Researcher: The target is a GntR family transcriptional regulator from the Terrabacteria group.

Target sequence: MQIYISNSSEKPIYEQICAQIKTAILNNELKEGEALPSIRFLAKELRISVITTKRAYEELEKSGFITTQAGRGSFVSLKNKEIVREELYRQIEEMMQKAVNTAQTANISKQELIEILDLCYEEVS

Starting binder: DSEEEILRELAREHADEVVAEASGPEEAWREAEESYQQIAREDDKEDARIFREALEERLRERLGQ

Predicted structure:
């Protein structure tokens, strides 16, 4: 798992970490039961505070993506499959809202957006 | 909300660690200020202020101030 921190991003660092770990879990790069790096190790590797890294892990645990076992670390633990689907829906909704906003600026109609979506599906194998 | 509650909990835990490791109140407050400055660079400014508030509140409790 590779995590990249952008200092030019508008997103706080803990959000960047959360998003990338969620994506890695959703893509099966990190599997159910797999251990995450320790908070201290990851903070050192990213050259950020231990506090920021800990916040990211606590947000992930609260969201139901990981479980922390005292003395053993943090592990991928999806509470149910609906969490995966709901997170993917949220991501798709966010991307579609951006597309709609751009389309309004460009005077691209809803029907034209549907045609673009049809083209996107033609590219999926 | 729940994100603010996480921040406050993290701040209190950090304050407890700072007090346990510091050789006295002056060092504890210095380390707290350094922690705030790092968080302020890495996090949203409002969240950093929430963290600082909780950190200082807990330090006052632990140091009898």
């Amino acid at each position: 798992m590779q995590i990249y921190i952008s200092n030019s991003s508008e997103k706080p660092i803990y959000e960047q970490i959360c998003a990338q770990i969620k994506t890695a879990i959703l893509n099966n790069e990190l599997k159910e039961g797999e251990a995450l790096p320790s908070i201290r190790f990851l903070a050192k590797e990213l050259r950020i505070s231990v506090i920021t890294t800990k916040r990211a892990y606590e947000e992930l645990e609260k969201s139901g993506f990981i479980t922390t076992q005292a003395g053993r670390g943090s592990f991928v633990s999806l509470k149910n499959k609906e969490i995966v689907r709901e997170e993917l829906y949220r991501q798709i909704e966010e991307m579609m809202q951006k597309a709609v906003n751009t389309a309004q600026t460009a005077n691209i109609s809803k029907q034209e957006l549907i045609e673009i979506l049809d083209l996107c599906y033609e590219e999926v194998s | 909300d729940s994100e603010e509650e996480i921040l406050r909990e993290l701040a209190r835990e950090h304050a407890d660690e700072v007090v346990a490791e510091a050789s006295g109140p002056e060092e504890a407050w210095r380390e707290a200020e350094e922690s705030y400055q790092q968080i302020a660079r890495e996090d949203d400014k409002e969240d950093a202020r929430i963290f600082r508030e909780a950190l200082e509140e807990r330090l006052r409790e632990r140091l009898g101030q």

Modeller: Every structure and binding effect here is computed rather than measured.

Researcher: The first candidate makes L7I/E13N in the binder's first helix. Leu7 rests against target Arg55, while Glu13 forms a salt bridge with target Lys54 and lies near target Glu58. What happens?

Modeller: It is predicted to bind worse, so the starting design remains the incumbent. No reliable bound arrangement emerges, leaving the new contacts unknown. Losing the salt bridge could matter, as could two residues less suited to a helix, but the effects cannot be separated.

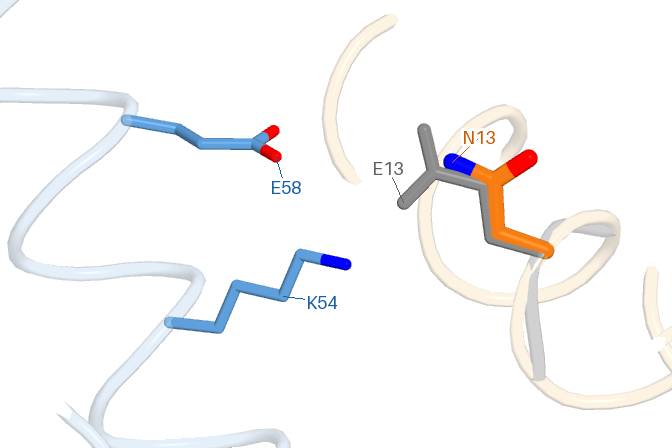
E13N near target Lys54 and Glu58, with the candidate laid onto the earlier pose, the old side chain gray, the new one orange and target residues blue. Throughout, dashed lines are the polar contacts of just the one model drawn; the discussion ignores those that don't recur across predictions.

Researcher: What about D43S/D47A? Binder Asp43, in a loop, and Asp47, in the third helix, both pair with target Arg55, and Asp43 also lies against target Tyr14.

Modeller: Predicted binding is about the same, and the incumbent stays. Ser43 and Ala47 only graze Arg55, and binder Glu42 loses its backbone hydrogen bond to target Ile13. The contacts do not explain why these losses cost so little.

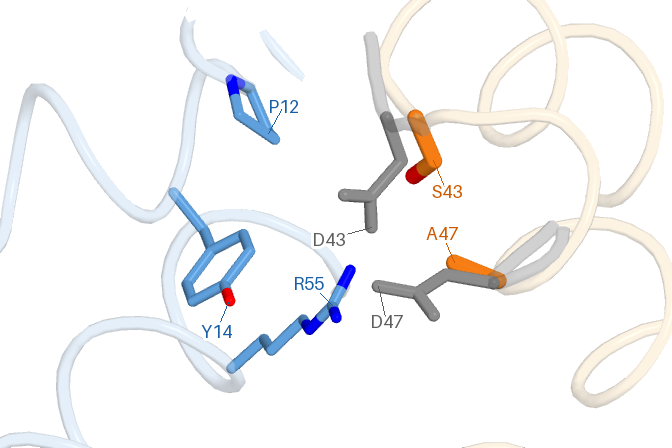
D43S/D47A with target Pro12, Tyr14 and Arg55.

Researcher: E9R changes a first-helix glutamate that has no lasting contact with the target. How does it fare?

Modeller: This is a predicted gain, and it becomes the incumbent. Arg9 forms a salt bridge with target Glu58, so charge complementarity is the likely reason. Elsewhere, binder Asp1 gains a backbone hydrogen bond to target Lys62 and binder Glu17 pairs with target Lys54, while binder Leu10 loses touch with Glu58.

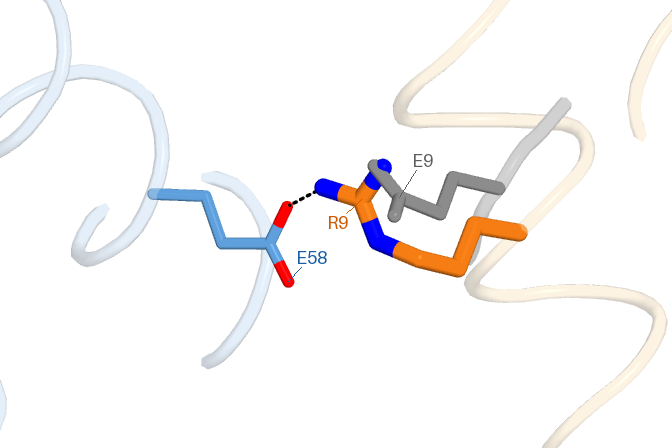
E9R beside target Glu58.

Researcher: Next is D43F/D44T, in the binder's loop. Asp43 contacts target Tyr14 and Arg55, while Asp44 just brushes target Pro12.

Modeller: The candidate is a better predicted binder, and both substitutions carry forward. Phe43 lies against target Thr52 and Arg55, and Thr44 still only brushes Pro12. Binder Glu42 gains packing on target Ser49 but loses its backbone bond to target Ile13, and binder Ile6 leaves target Glu58. New packing or a less acidic loop might help, though neither substitution can take the credit alone.

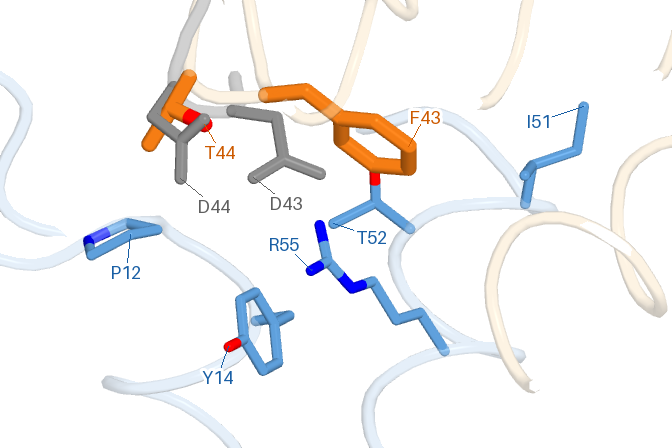
D43F/D44T among target Pro12, Tyr14, Ile51, Thr52 and Arg55.

Researcher: And H14F/F43S? His14, in the binder's first helix, touches target Ile51, and Phe43 touches target Thr52 and Arg55.

Modeller: By the model, it is far less likely to bind, so the incumbent holds. Phe14 still meets Ile51, while Ser43 makes no consistent contact. Either the loop misses its aromatic ring or position 14 takes poorly to a larger, nonpolar one; this pair alone cannot say which.

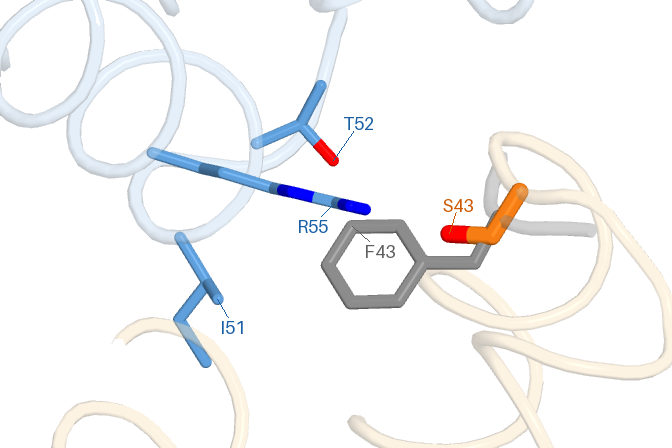
F43S with target Ile51, Thr52 and Arg55.

Researcher: L7E puts an acid where the binder's leucine leans on target Arg55. What follows?

Modeller: A predicted loss, and Leu7 stays. Glu7 keeps the packing and adds a salt bridge to Arg55, which binder Ile6 now touches too, but binder Asp47 loses its own bridge to that arginine. The candidate seems to exchange one ion pair for another while giving up leucine's hydrophobic surface.

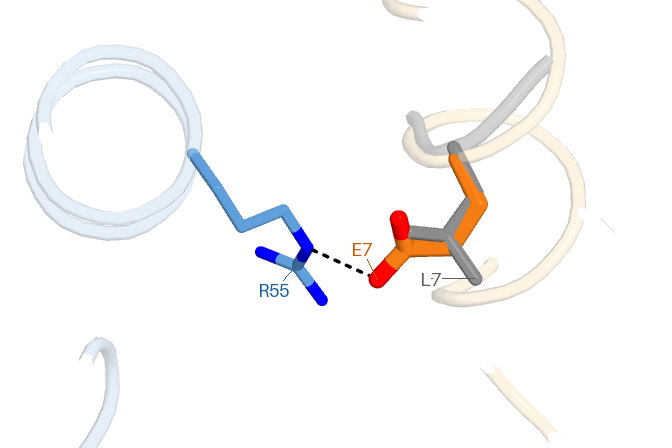
L7E beside target Arg55.

Researcher: What does F43S do by itself, removing the ring that sits on target Thr52 and Arg55?

Modeller: The prediction hardly moves, and the incumbent is unchanged. Ser43 again has no stable target contact, so the ring's packing appears dispensable. That points to H14F as the main source of the large loss when the two are combined, perhaps because histidine's size or polarity fits better beside target Ile51.

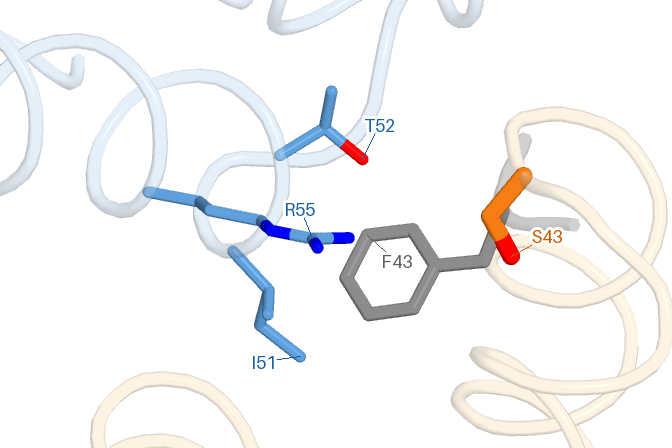
F43S alone, near target Ile51, Thr52 and Arg55.

Researcher: E3S comes next. Glu3, at the beginning of the binder's first helix, sits close to target Glu59.

Modeller: It is predicted to bind better and takes over as the incumbent. Ser3 hydrogen bonds to target Arg55 and Glu59. Binder Ile6 regains target Glu58, and binder Thr44 settles against target Pro12. Probably the small hydroxyl side chain relieves repulsion between two acids while suiting both charged neighbours, since it can donate and accept hydrogen bonds.

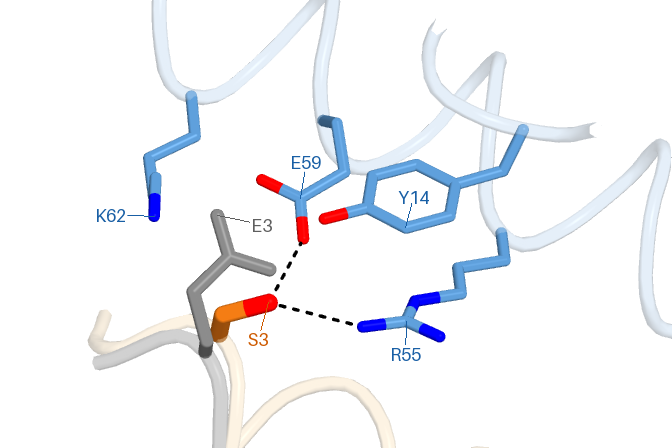
E3S with target Tyr14, Arg55, Glu59 and Lys62.

Researcher: D1E lengthens the binder's first residue, which makes only glancing contact with target Lys62. Does it matter?

Modeller: Predicted binding is essentially level, so the incumbent keeps Asp1. Glu1 comes near the like charge of target Glu58, while binder Glu13 is no longer close to it, and binder Ile6 loses contact with target Glu59. These small shifts may offset one another.

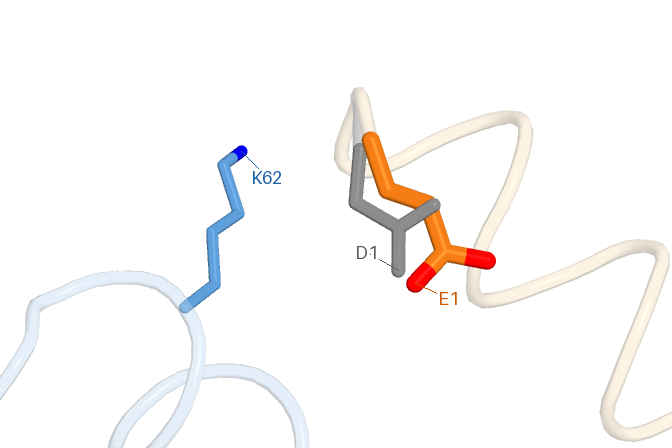
D1E beside target Lys62.

Researcher: Now D1E/F43D. Again Asp1 grazes target Lys62, and Phe43 rests on target Thr52 and Arg55.

Modeller: This one is more likely to bind, by the model, and both substitutions enter the incumbent. Asp43 recovers its packing on target Tyr14 and its salt bridge with Arg55, and binder Glu42 regains the backbone bond to target Ile13. Glu1 behaves as before. Since D1E alone changes little, F43D probably supplies the gain. It also hints that the earlier D43F/D44T gain owes more to Thr44, though no candidate isolates that substitution.

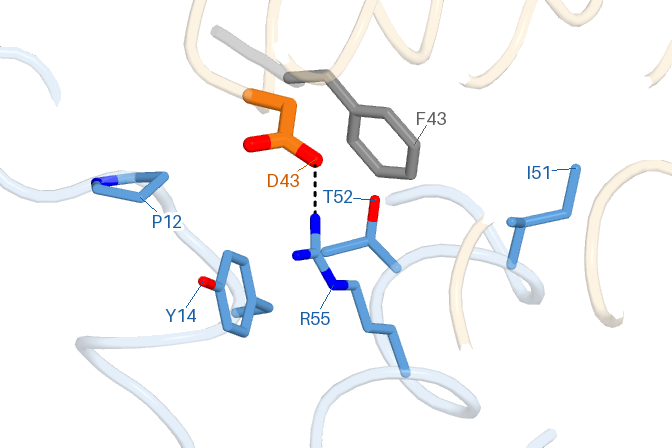
F43D among target Pro12, Tyr14, Ile51, Thr52 and Arg55.

Researcher: How does L7D compare, replacing the leucine that lies along target Arg55?

Modeller: It is a far poorer predicted binder and is set aside. Asp7 makes a salt bridge with Arg55 but lacks the packing, and binder Ile6 loses target Glu58 and Lys62. Both acids fall short of leucine here, suggesting that nonpolar contact matters more than charge pairing. Aspartate is also shorter than glutamate and less comfortable in a helix.

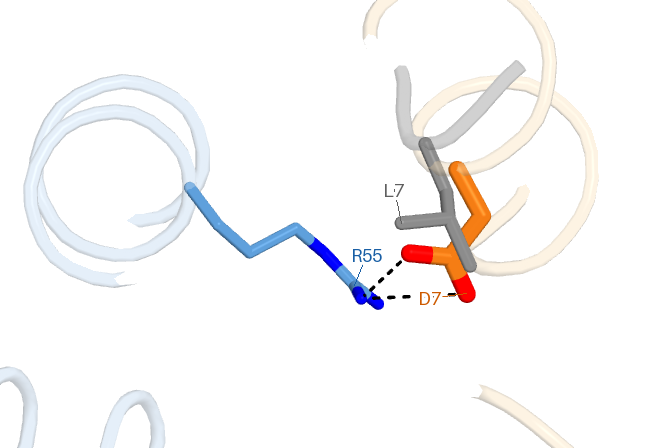
L7D beside target Arg55.

Researcher: Consider S3R/L10F. Ser3 hydrogen bonds to target Arg55 and Glu59, and Leu10, further along the same binder helix, contacts target Lys54 and Arg55.

Modeller: The predicted loss is large, and neither is kept. Arg3 gives up those hydrogen bonds and brings positive charge close to Arg55. Phe10 retains leucine's partners and adds target Glu58, which binder Ile6 loses. Repulsion at position 3 is a plausible cause, but the bulkier ring may contribute.

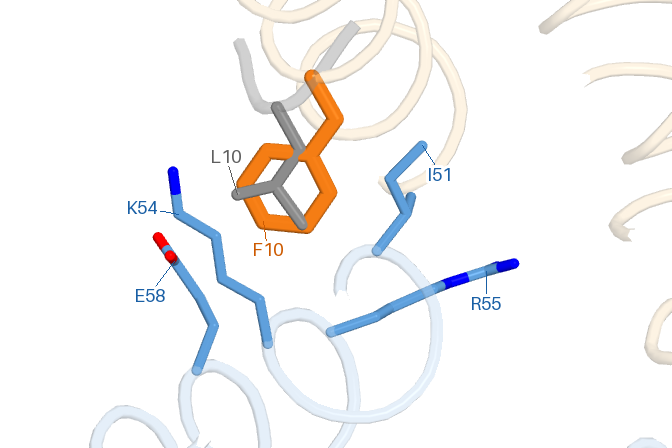
L10F with target Ile51, Lys54, Arg55 and Glu58.

Researcher: What of Q38F/F51G? Gln38, in the binder's second helix, meets target Ser49, and binder Phe51, in the third, meets target Ile51.

Modeller: It is predicted to bind much worse, leaving the incumbent in place. Phe38 scarcely reaches target Arg47, Gly51 has no persistent contact, and the binder shifts on the target. Binder Ala11 now touches target Ile51, binder Arg9 approaches the like charge of target Lys62, and binder Ser3 loses its bond to target Glu59. Glycine may leave a hydrophobic gap and loosen the helix, although Q38F could share the blame.

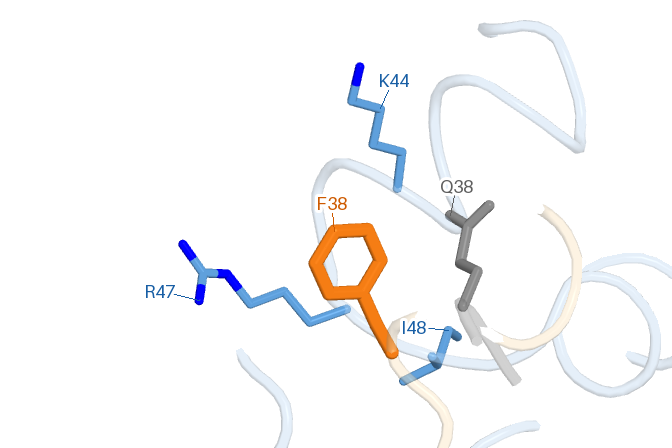
Q38F near target Lys44, Arg47 and Ile48, with the old binder laid onto the new pose.

Researcher: D47M replaces the third-helix aspartate that pairs with target Arg55. What is the result?

Modeller: The model makes it less likely to bind, so Asp47 remains. Met47 hardly contacts Arg55. The missing salt bridge may contribute, but D43S/D47A removes it without evident cost, so a long nonpolar side chain may itself be a poor fit here.

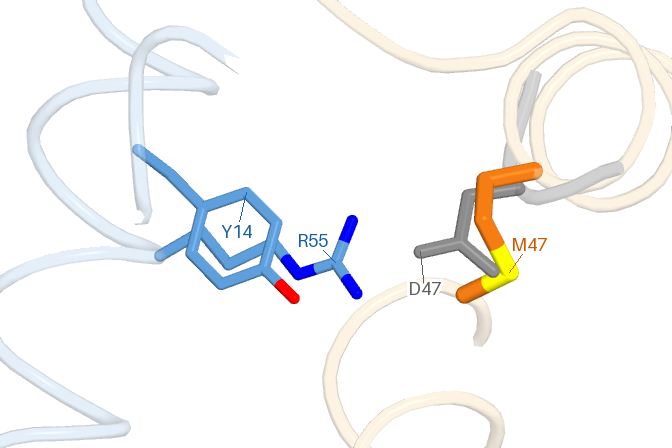
D47M with target Tyr14 and Arg55.

Researcher: And D47S, at that same salt bridge to target Arg55?

Modeller: There is little predicted change, and the incumbent stands. Ser47 hydrogen bonds to Arg55, while binder Ser3 loses its own bond to it. Position 47 apparently can do without a charge if its side chain is small.

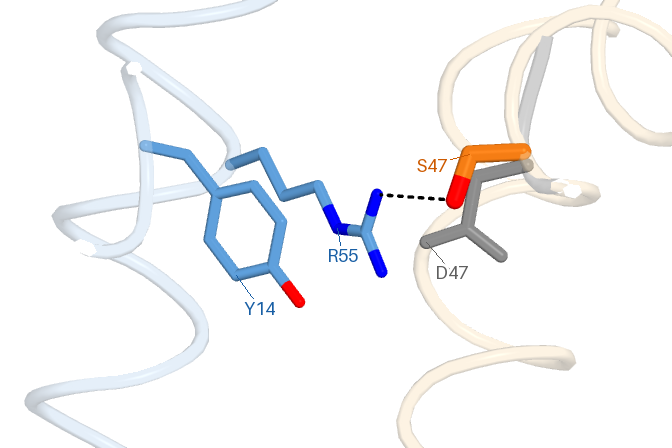
D47S with target Tyr14 and Arg55.

Researcher: S3W puts tryptophan in place of the serine bonded to target Arg55 and Glu59. How does that come out?

Modeller: It is a much poorer predicted binder, and Ser3 is retained. The model finds no dependable placement, so there are no new contacts to describe. The large ring probably cannot fit where serine does or reproduce its hydrogen bonds.

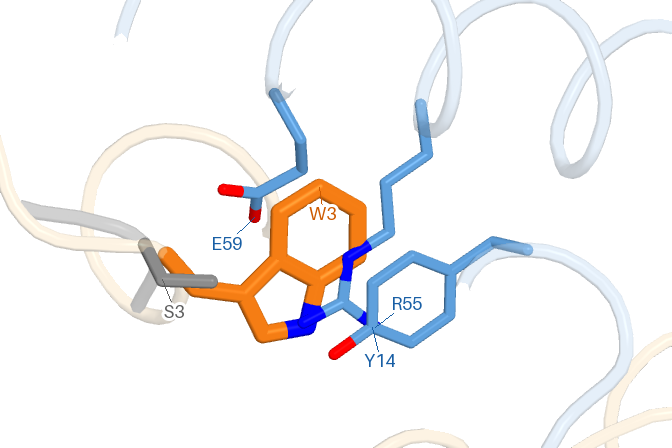
S3W near target Tyr14, Arg55 and Glu59, with the candidate laid onto the earlier pose.

Researcher: Which design is best overall?

Modeller: The incumbent carrying D1E/E3S/E9R/D44T, with position 43 back at aspartate. It is predicted to bind far better than the start, with a confidently modelled interface.

Final binder: ESSEEILRRLAREHADEVVAEASGPEEAWREAEESYQQIAREDTKEDARIFREALEERLRERLGQ

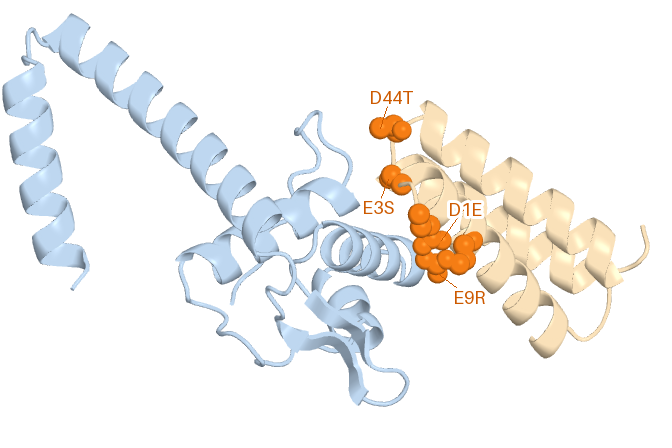
The final complex, with the target pale blue, the binder pale orange and side chains that differ from the start as orange spheres.

Researcher: What does this target want from a binder?

Modeller: The predictions favor aliphatic packing along the target's charged helix: binder Ile6 on Glu58 and Lys62, Leu7 on Arg55, and Leu10 on Lys54 and Arg55. Around these, they favor a small hydrogen-bonding residue at binder position 3 and arginine at 9, facing target Glu58. Binder Glu13 pairs with target Lys54, and binder His14, Ile39 and Phe51 surround target Ile51, though none of these is changed alone.

Binder Glu42, never varied, hydrogen bonds to target Ile13, Ser49 and Thr52. Beside it, the favored loop has Asp43 against target Tyr14 and Arg55, and Thr44 against target Pro12. Binder position 47 accepts aspartate or serine.

The predictions argue against acids at binder position 7, glutamate or bulk at 3, methionine at 47 and probably phenylalanine at 14. They do not favor adding a salt bridge at the expense of the leucine on target Arg55.